# Mutating a minibinder against bacterial PhnA

The binder covers a mostly helical surface of the bacterial protein PhnA, where a nonpolar patch lies between charged and polar side chains. None of these binders has been made or tested: structures and binding effects alike are predictions.

Target sequence: MFWRIITHTCGHRERISADGPYVVVEQRLRKARQSMCDSCTGHVNRWDNKLLGFCDLWGTQRQCDQAEPIRRRALNRVDALARHARIGEQDAFAVLRRQILHRDDAAWWIEHRDDAVEILAQNIEL

Starting 63-residue binder: MRSSAARRRLRRLRRRLSSLRRELEREEEEEEDGGGGDDDADILDLFMVIMEKIYEKAARKEQ

A model of the two together, with the target as the first chain:
Amino acid sequence: MFWRIITHTCGHRERISADGPYVVVEQRLRKARQSMCDSCTGHVNRWDNKLLGFCDLWGTQRQCDQAEPIRRRALNRVDALARHARIGEQDAFAVLRRQILHRDDAAWWIEHRDDAVEILAQNIEL
Amino acid sequence: MRSSAARRRLRRLRRRLSSLRRELEREEEEEEDGGGGDDDADILDLFMVIMEKIYEKAARKEQ
Repeated sequence: MFWRIITHTCGHRERISADGPYVVVEQRLRKARQSMCDSCTGHVNRWDNKLLGFCDLWGTQRQCDQAEPIRRRALNRVDALARHARIGEQDAFAVLRRQILHRDDAAWWIEHRDDAVEILAQNIEL
Repeated sequence: MRSSAARRRLRRLRRRLSSLRRELEREEEEEEDGGGGDDDADILDLFMVIMEKIYEKAARKEQ
């Protein structure tokens, strides 16, 4: 069992397995050096989403950390479409956007990571 | 009568989807890293769901 210690861009150090083919290990180490550690990533994701207007998530810390990027992608999908909304269509996108911002169940986001926006869109009330 | 209204809604939806597709194609041409056609298909499907809700509301109000 071989280990290498790397330093993330945030300055935090991590022990990473160096087992496996040289090319795979080197790419794993390179990716880790070019990223923040998991803790800093979670903090930044939560802070960024708070600035965008997301409510605080309900769930375990791991569930909330996992749901942050999922709900962020959902918001990005709706906002990308909303740029093309015409007059008369904008209210539907605003309702959907509000539902995304206020869906606070982290487990729900994880369960529906592939179809969350479609489910919310089916249930909008206009 | 309902058949006529449904046909009109379908024509409107088809035109709206065509317009959106062209807008998305223009955006993709302006980006160096094209997102690929799969992303456009996902966005069009979502847009269609939203438009169906808008048209359903309009049909209910005509009652």

Binder helix 1 runs along the polar edge formed by target R83, H84, R86 and E89. Binder helix 2 crosses target L81, A92, F93, L96, V117 and A121, then continues toward I124 and L126. Every mutation is in the binder, and each variant is built on, and compared with, the best design so far.

## Variant 1: V49→I

Given V49→I, the model expects improved binding. On helix 2, valine rests against target A121 and Q122. Isoleucine keeps both contacts and also reaches E118, so its extra carbon probably fills a little more of the interface. I49 is carried forward.

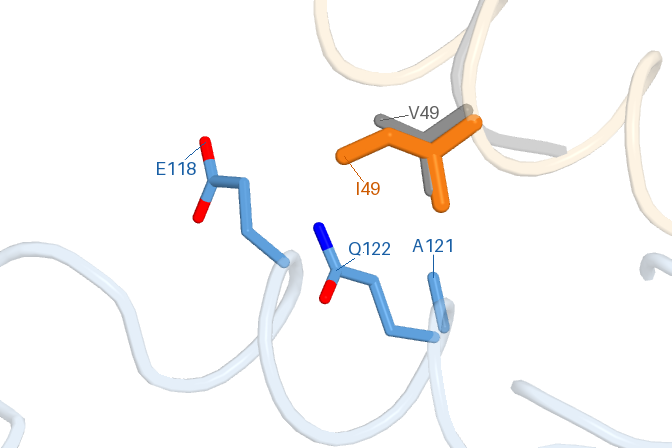
V49→I beside target E118, A121 and Q122, with the old side chain gray, the new one orange and target residues blue. In every panel, a dashed line is a polar contact in that particular model; the text counts only contacts that most of the models share.

## Variant 2: L20→R

Carrying L20→R, the binder is predicted to be far weaker. The helix 1 leucine lies against target H84. Arginine instead hydrogen-bonds to the H84 backbone, pairs with E89 and sits close to the positive R86. Binder R16 loses its own contacts with H84 and R86, suggesting that the two arginines compete for one site. L20 stays.

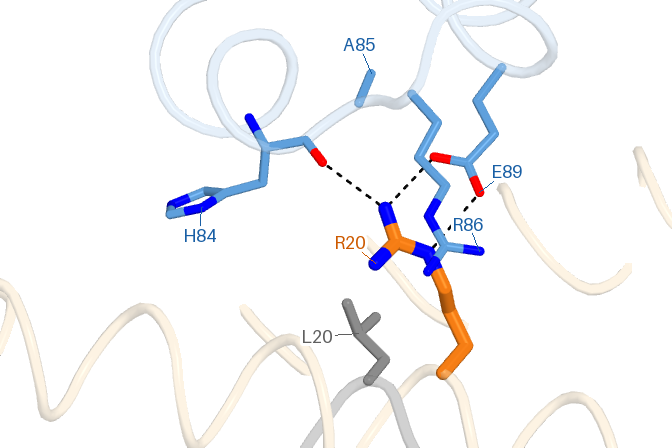
L20→R near target H84, R86 and E89, with the old binder overlaid on the new pose.

## Variant 3: R16→S and M51→L

Combining R16→S and M51→L greatly weakens predicted binding. Beforehand, R16 on helix 1 bonds to the backbone of target H84 and forms a salt bridge with E89, which M51 on helix 2 also touches. The variant cannot be placed reliably on the target. Serine is too short to replace arginine, but neither mutation's effect is isolated. Both are dropped.

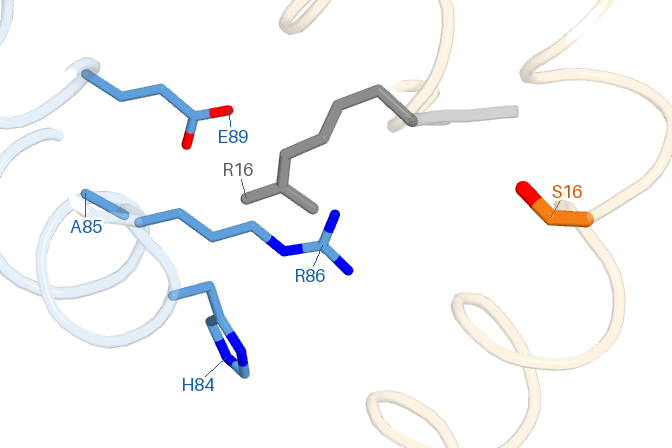
R16→S near target H84, R86 and E89, with the variant overlaid on the earlier pose.

## Variant 4: L46→K and I54→P

What L46→K and I54→P do to modelled binding is reduce it sharply. On helix 2, L46 normally meets target L81, V117 and E118, while I54 meets E89 and A92. No dependable binding arrangement emerges. Lysine brings charge to a largely nonpolar spot and proline tends to break helices, so either could be responsible. Neither is kept.

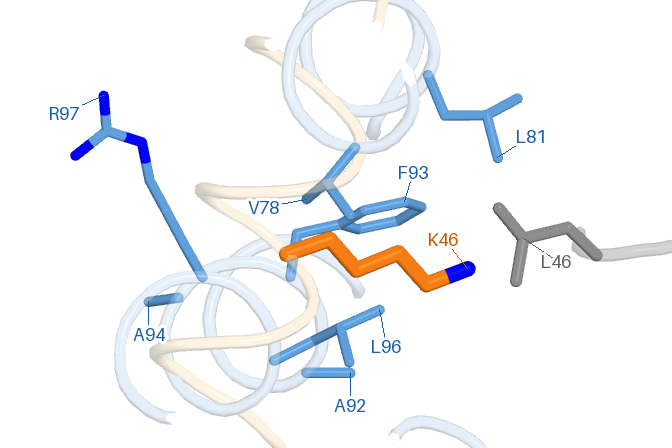
L46→K overlaid on the earlier pose, with target residues including V78, L81, F93 and L96.

## Variant 5: E23→L

For E23→L, computed affinity is similar to that of the best design so far. Leucine on helix 1 still leans on target H84, but gives up glutamate's hydrogen bond to it and salt bridge with R86. Binder S19, L24 and E27 also lose contacts. These interactions may be worth little where water competes for them. E23 stays.

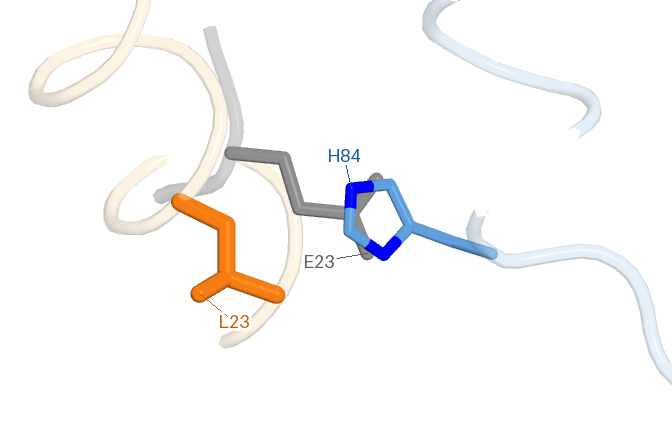
E23→L beside target H84, with the old binder overlaid on the new pose.

## Variant 6: L24→I and K57→F

Given L24→I and K57→F, the model expects diminished binding. On helix 1, I24 only grazes target H84, where leucine makes full contact. On helix 2, F57 meets target L126, as lysine does. The looser fit or the lost charge could matter, and the pair does not separate them. Both are discarded.

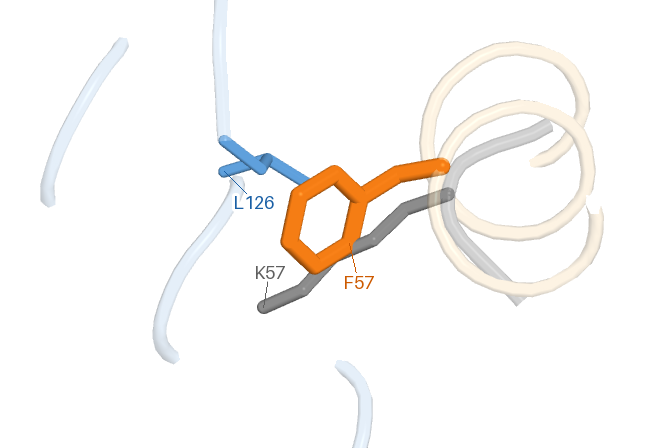
K57→F beside target L126.

## Variant 7: F47→Y and I50→V

With F47→Y and I50→V, the binder is predicted to be weaker. On helix 2, tyrosine keeps the ring's contacts with target L81 and F93 and adds a hydrogen bond to E89, while binder R16 loses its salt bridge to E89. V50 still touches target F93 but no longer reaches L96. Either loss might outweigh the new bond, and neither mutation is retained.

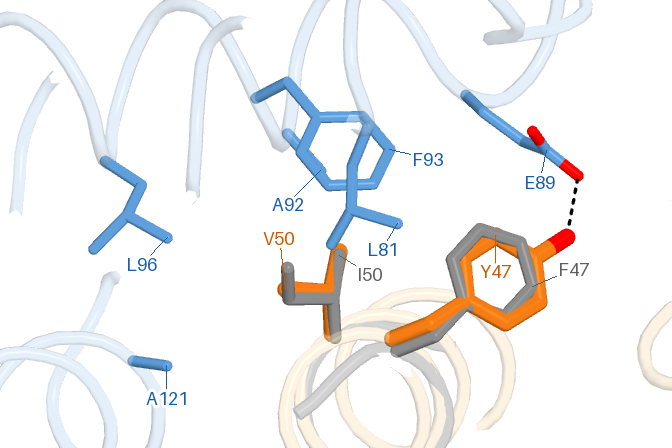
F47→Y and I50→V among target L81, E89, F93 and L96.

## Variant 8: K53→W

On helix 2, K53→W weakens modelled binding. Lysine lies along target Q122 and I124 and hydrogen-bonds to the Q122 backbone, whereas tryptophan merely rests against Q122. The binder shifts, gaining helix 2 contacts with target A80 and H84 but losing helix 1 hydrogen bonds to H84 and R86. The bulky ring probably fits poorly here, and K53 stays.

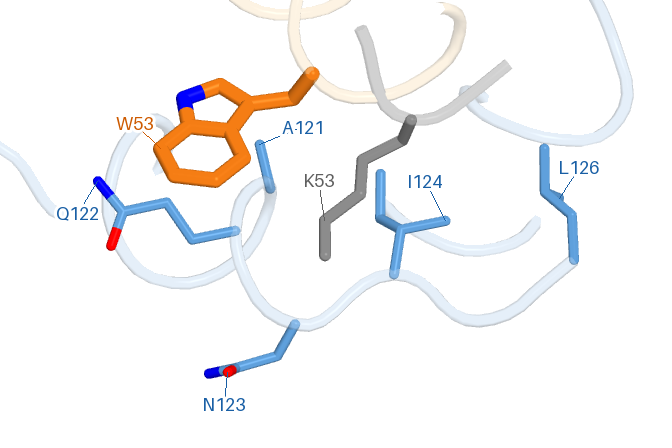
K53→W near target Q122, I124 and L126.

## Variant 9: I43→L and M51→L

The predicted effect of I43→L with M51→L is to improve binding. On helix 2, L43 keeps the contact with target L81 and adds R77, while L51 only brushes E89, which methionine lies against. The added reach at 43 is a plausible benefit, though neither mutation can be credited alone. Both are carried forward.

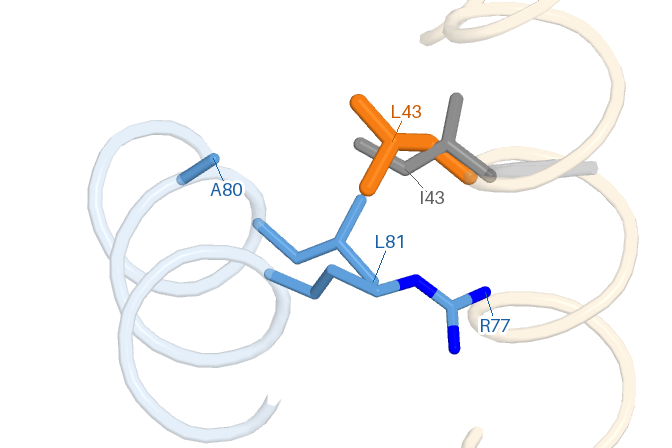
I43→L beside target R77, A80 and L81.

## Variant 10: I54→Q

For I54→Q, computed affinity is lower. Glutamine retains the contacts with target E89 and A92, adds G88 and hydrogen-bonds to the A92 backbone. Binder K57 also gains a salt bridge with target D91, but binder L43 and L46 lose touch with R77. That loss, and the cost of taking an amide out of water, may exceed the gains. I54 stays.

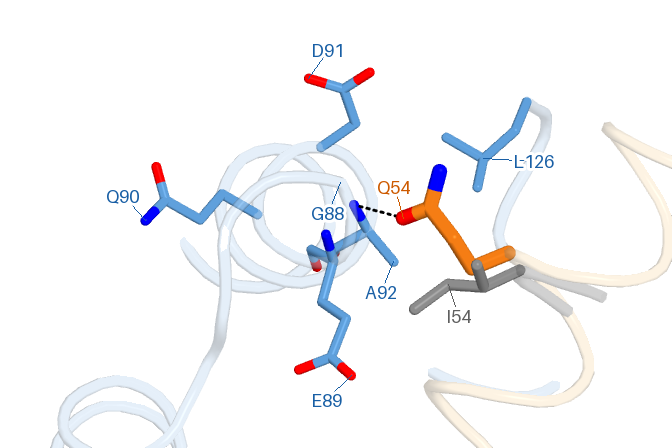
I54→Q near target G88, E89, D91 and A92.

## Variant 11: S19→T

Given S19→T, the model expects essentially unaltered binding. Serine on helix 1 hydrogen-bonds to target R86, which threonine scarcely reaches. Binder E23 gains a contact with target H84 as L24 loses one. As with E23→L, the serine's bond appears dispensable. The mutation is not adopted.

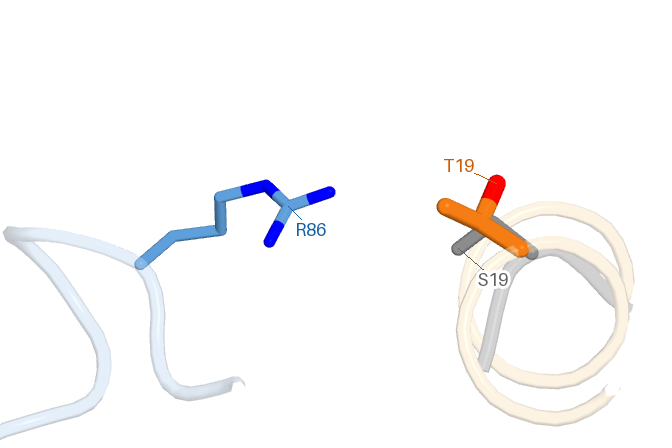
S19→T beside target R86.

## Variant 12: F47→D

Carrying F47→D, the binder is expected to be far weaker. Aspartate keeps contact with target L81, loses F93 and forms a salt bridge with R77. The binder moves, and its S19 and E23 lose their links to target R86. A charge is probably ill suited to this nonpolar patch, even with a partner nearby. F47 stays.

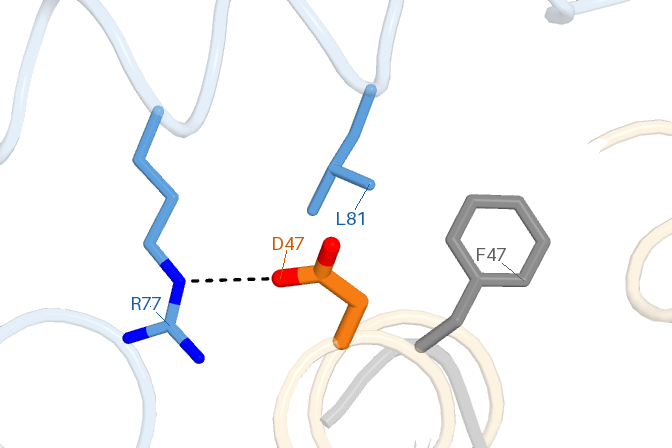
F47→D near target R77 and L81, with the old binder overlaid on the new pose.

## Variant 13: F47→Y

On its own, F47→Y weakens predicted binding. Tyrosine again keeps target L81 and F93 and bonds to E89, while binder L43 loses target R77. The hydroxyl is thus unfavorable without I50→V, perhaps because its hydrogen bond does not repay partial burial. The mutation is dropped.

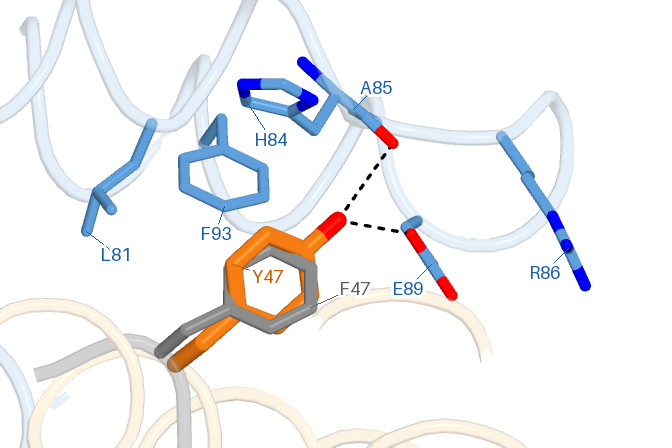
F47→Y among target L81, H84, E89 and F93.

## Variant 14: F47→V

What F47→V does to computed binding is reduce it greatly. The ring spanning target L81 and F93 gives way to a short, β-branched side chain. The variant has no trustworthy placement, so there are no new contacts to explain the result. F47 stays.

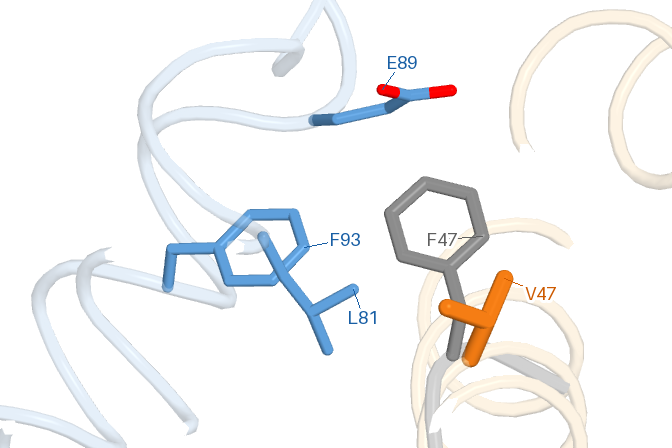
F47→V with target L81, E89 and F93.

## Variant 15: F47→A and I54→V

For F47→A with I54→V, predicted affinity is higher. A47 keeps target L81 but loses F93, and V54 keeps E89 but loses A92, so the contacts do not explain the gain. Alanine favors helices more than valine does, which might distinguish it from F47→V, or the two smaller residues may fit well together. Neither is tested alone, and both are carried forward.

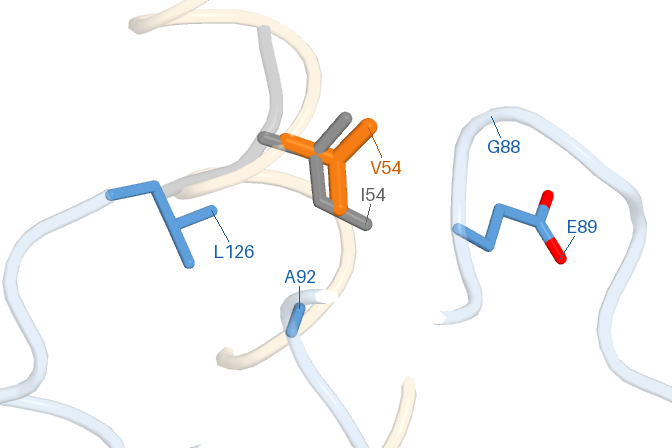
I54→V near target G88, E89, A92 and L126.

## Variant 16: I50→V

Given I50→V, the model expects about the same binding. Valine keeps target F93 and trades L96 for A92, while binder V54 loses target E89. One nonpolar contact seems to substitute for another in this background. I50 stays.

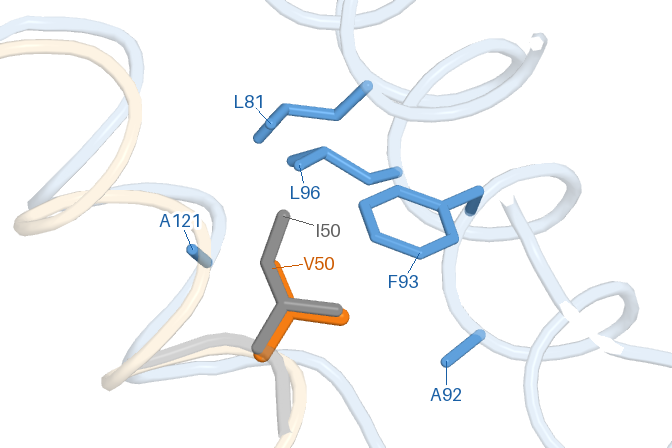
I50→V among target A92, F93 and L96.

## Variant 17: E27→D and D38→A

Carrying E27→D and D38→A, the binder is predicted to differ little from the best design so far. D27 on helix 1 preserves the salt bridge with target R83 and the hydrogen bond to H84, though it no longer lies against H84. Position 38 on helix 2 has no consistent target contact either way. The preserved polar links may account for the similarity. Neither mutation is kept.

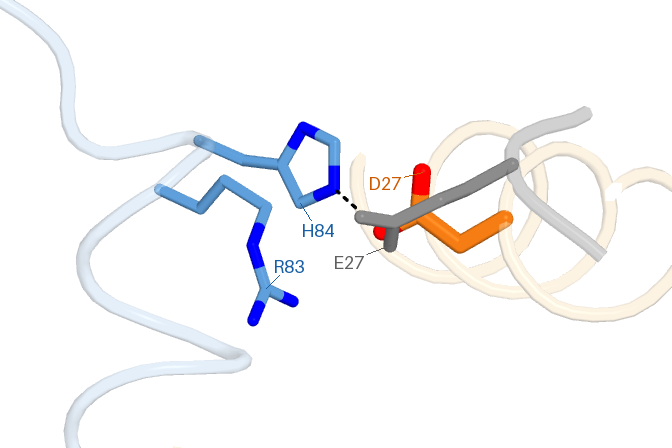
E27→D beside target R83 and H84.

## The design with I43→L, F47→A, V49→I, M51→L and I54→V

Variant 15 is the best overall. It is predicted to bind far better than the starting design, with a confidently modelled interface, and all its mutations lie on helix 2.

Final sequence: MRSSAARRRLRRLRRRLSSLRRELEREEEEEEDGGGGDDDADLLDLAMIILEKVYEKAARKEQ

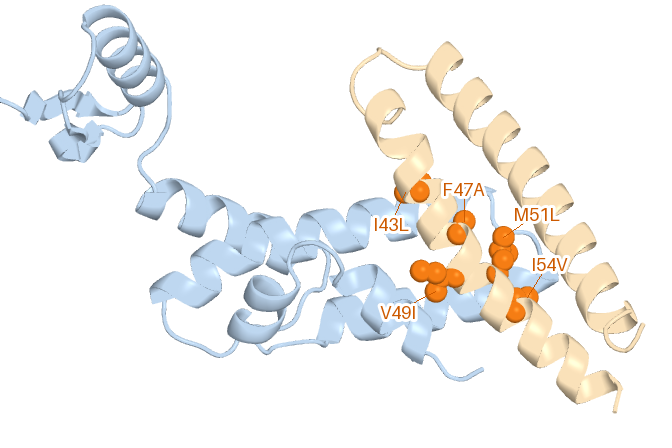
The whole final complex, with the target pale blue, the binder pale orange and side chains that differ from the start as orange spheres.

## What PhnA wants from a binder

The predictions favor an aliphatic face on helix 2. Binder L43, L46 and A47 gather around target L81, I49 reaches E118, A121 and Q122, and I50 covers F93 and L96, with valine a comparable alternative at 50 in the final design. Binder L51 and V54 sit against target E89. Alanine at 47 is supported only together with V54, and L43 only together with L51.

Around this face, the favored design keeps polar partners: binder R16 for target E89 and the H84 backbone, an acid at 27 for R83, and a slender lysine at 53 for the Q122 backbone. Binder L20 lies against target H84, while positions 19 and 23 appear more tolerant.

The predictions argue against arginine at 20, tryptophan at 53, glutamine at 54, and aspartate, tyrosine or valine at 47. The pairs R16→S with M51→L, L46→K with I54→P, and L24→I with K57→F are also disfavored. A new hydrogen bond or salt bridge is not enough on this surface: those added at 20, 47 and 54 all come with weaker predicted binding.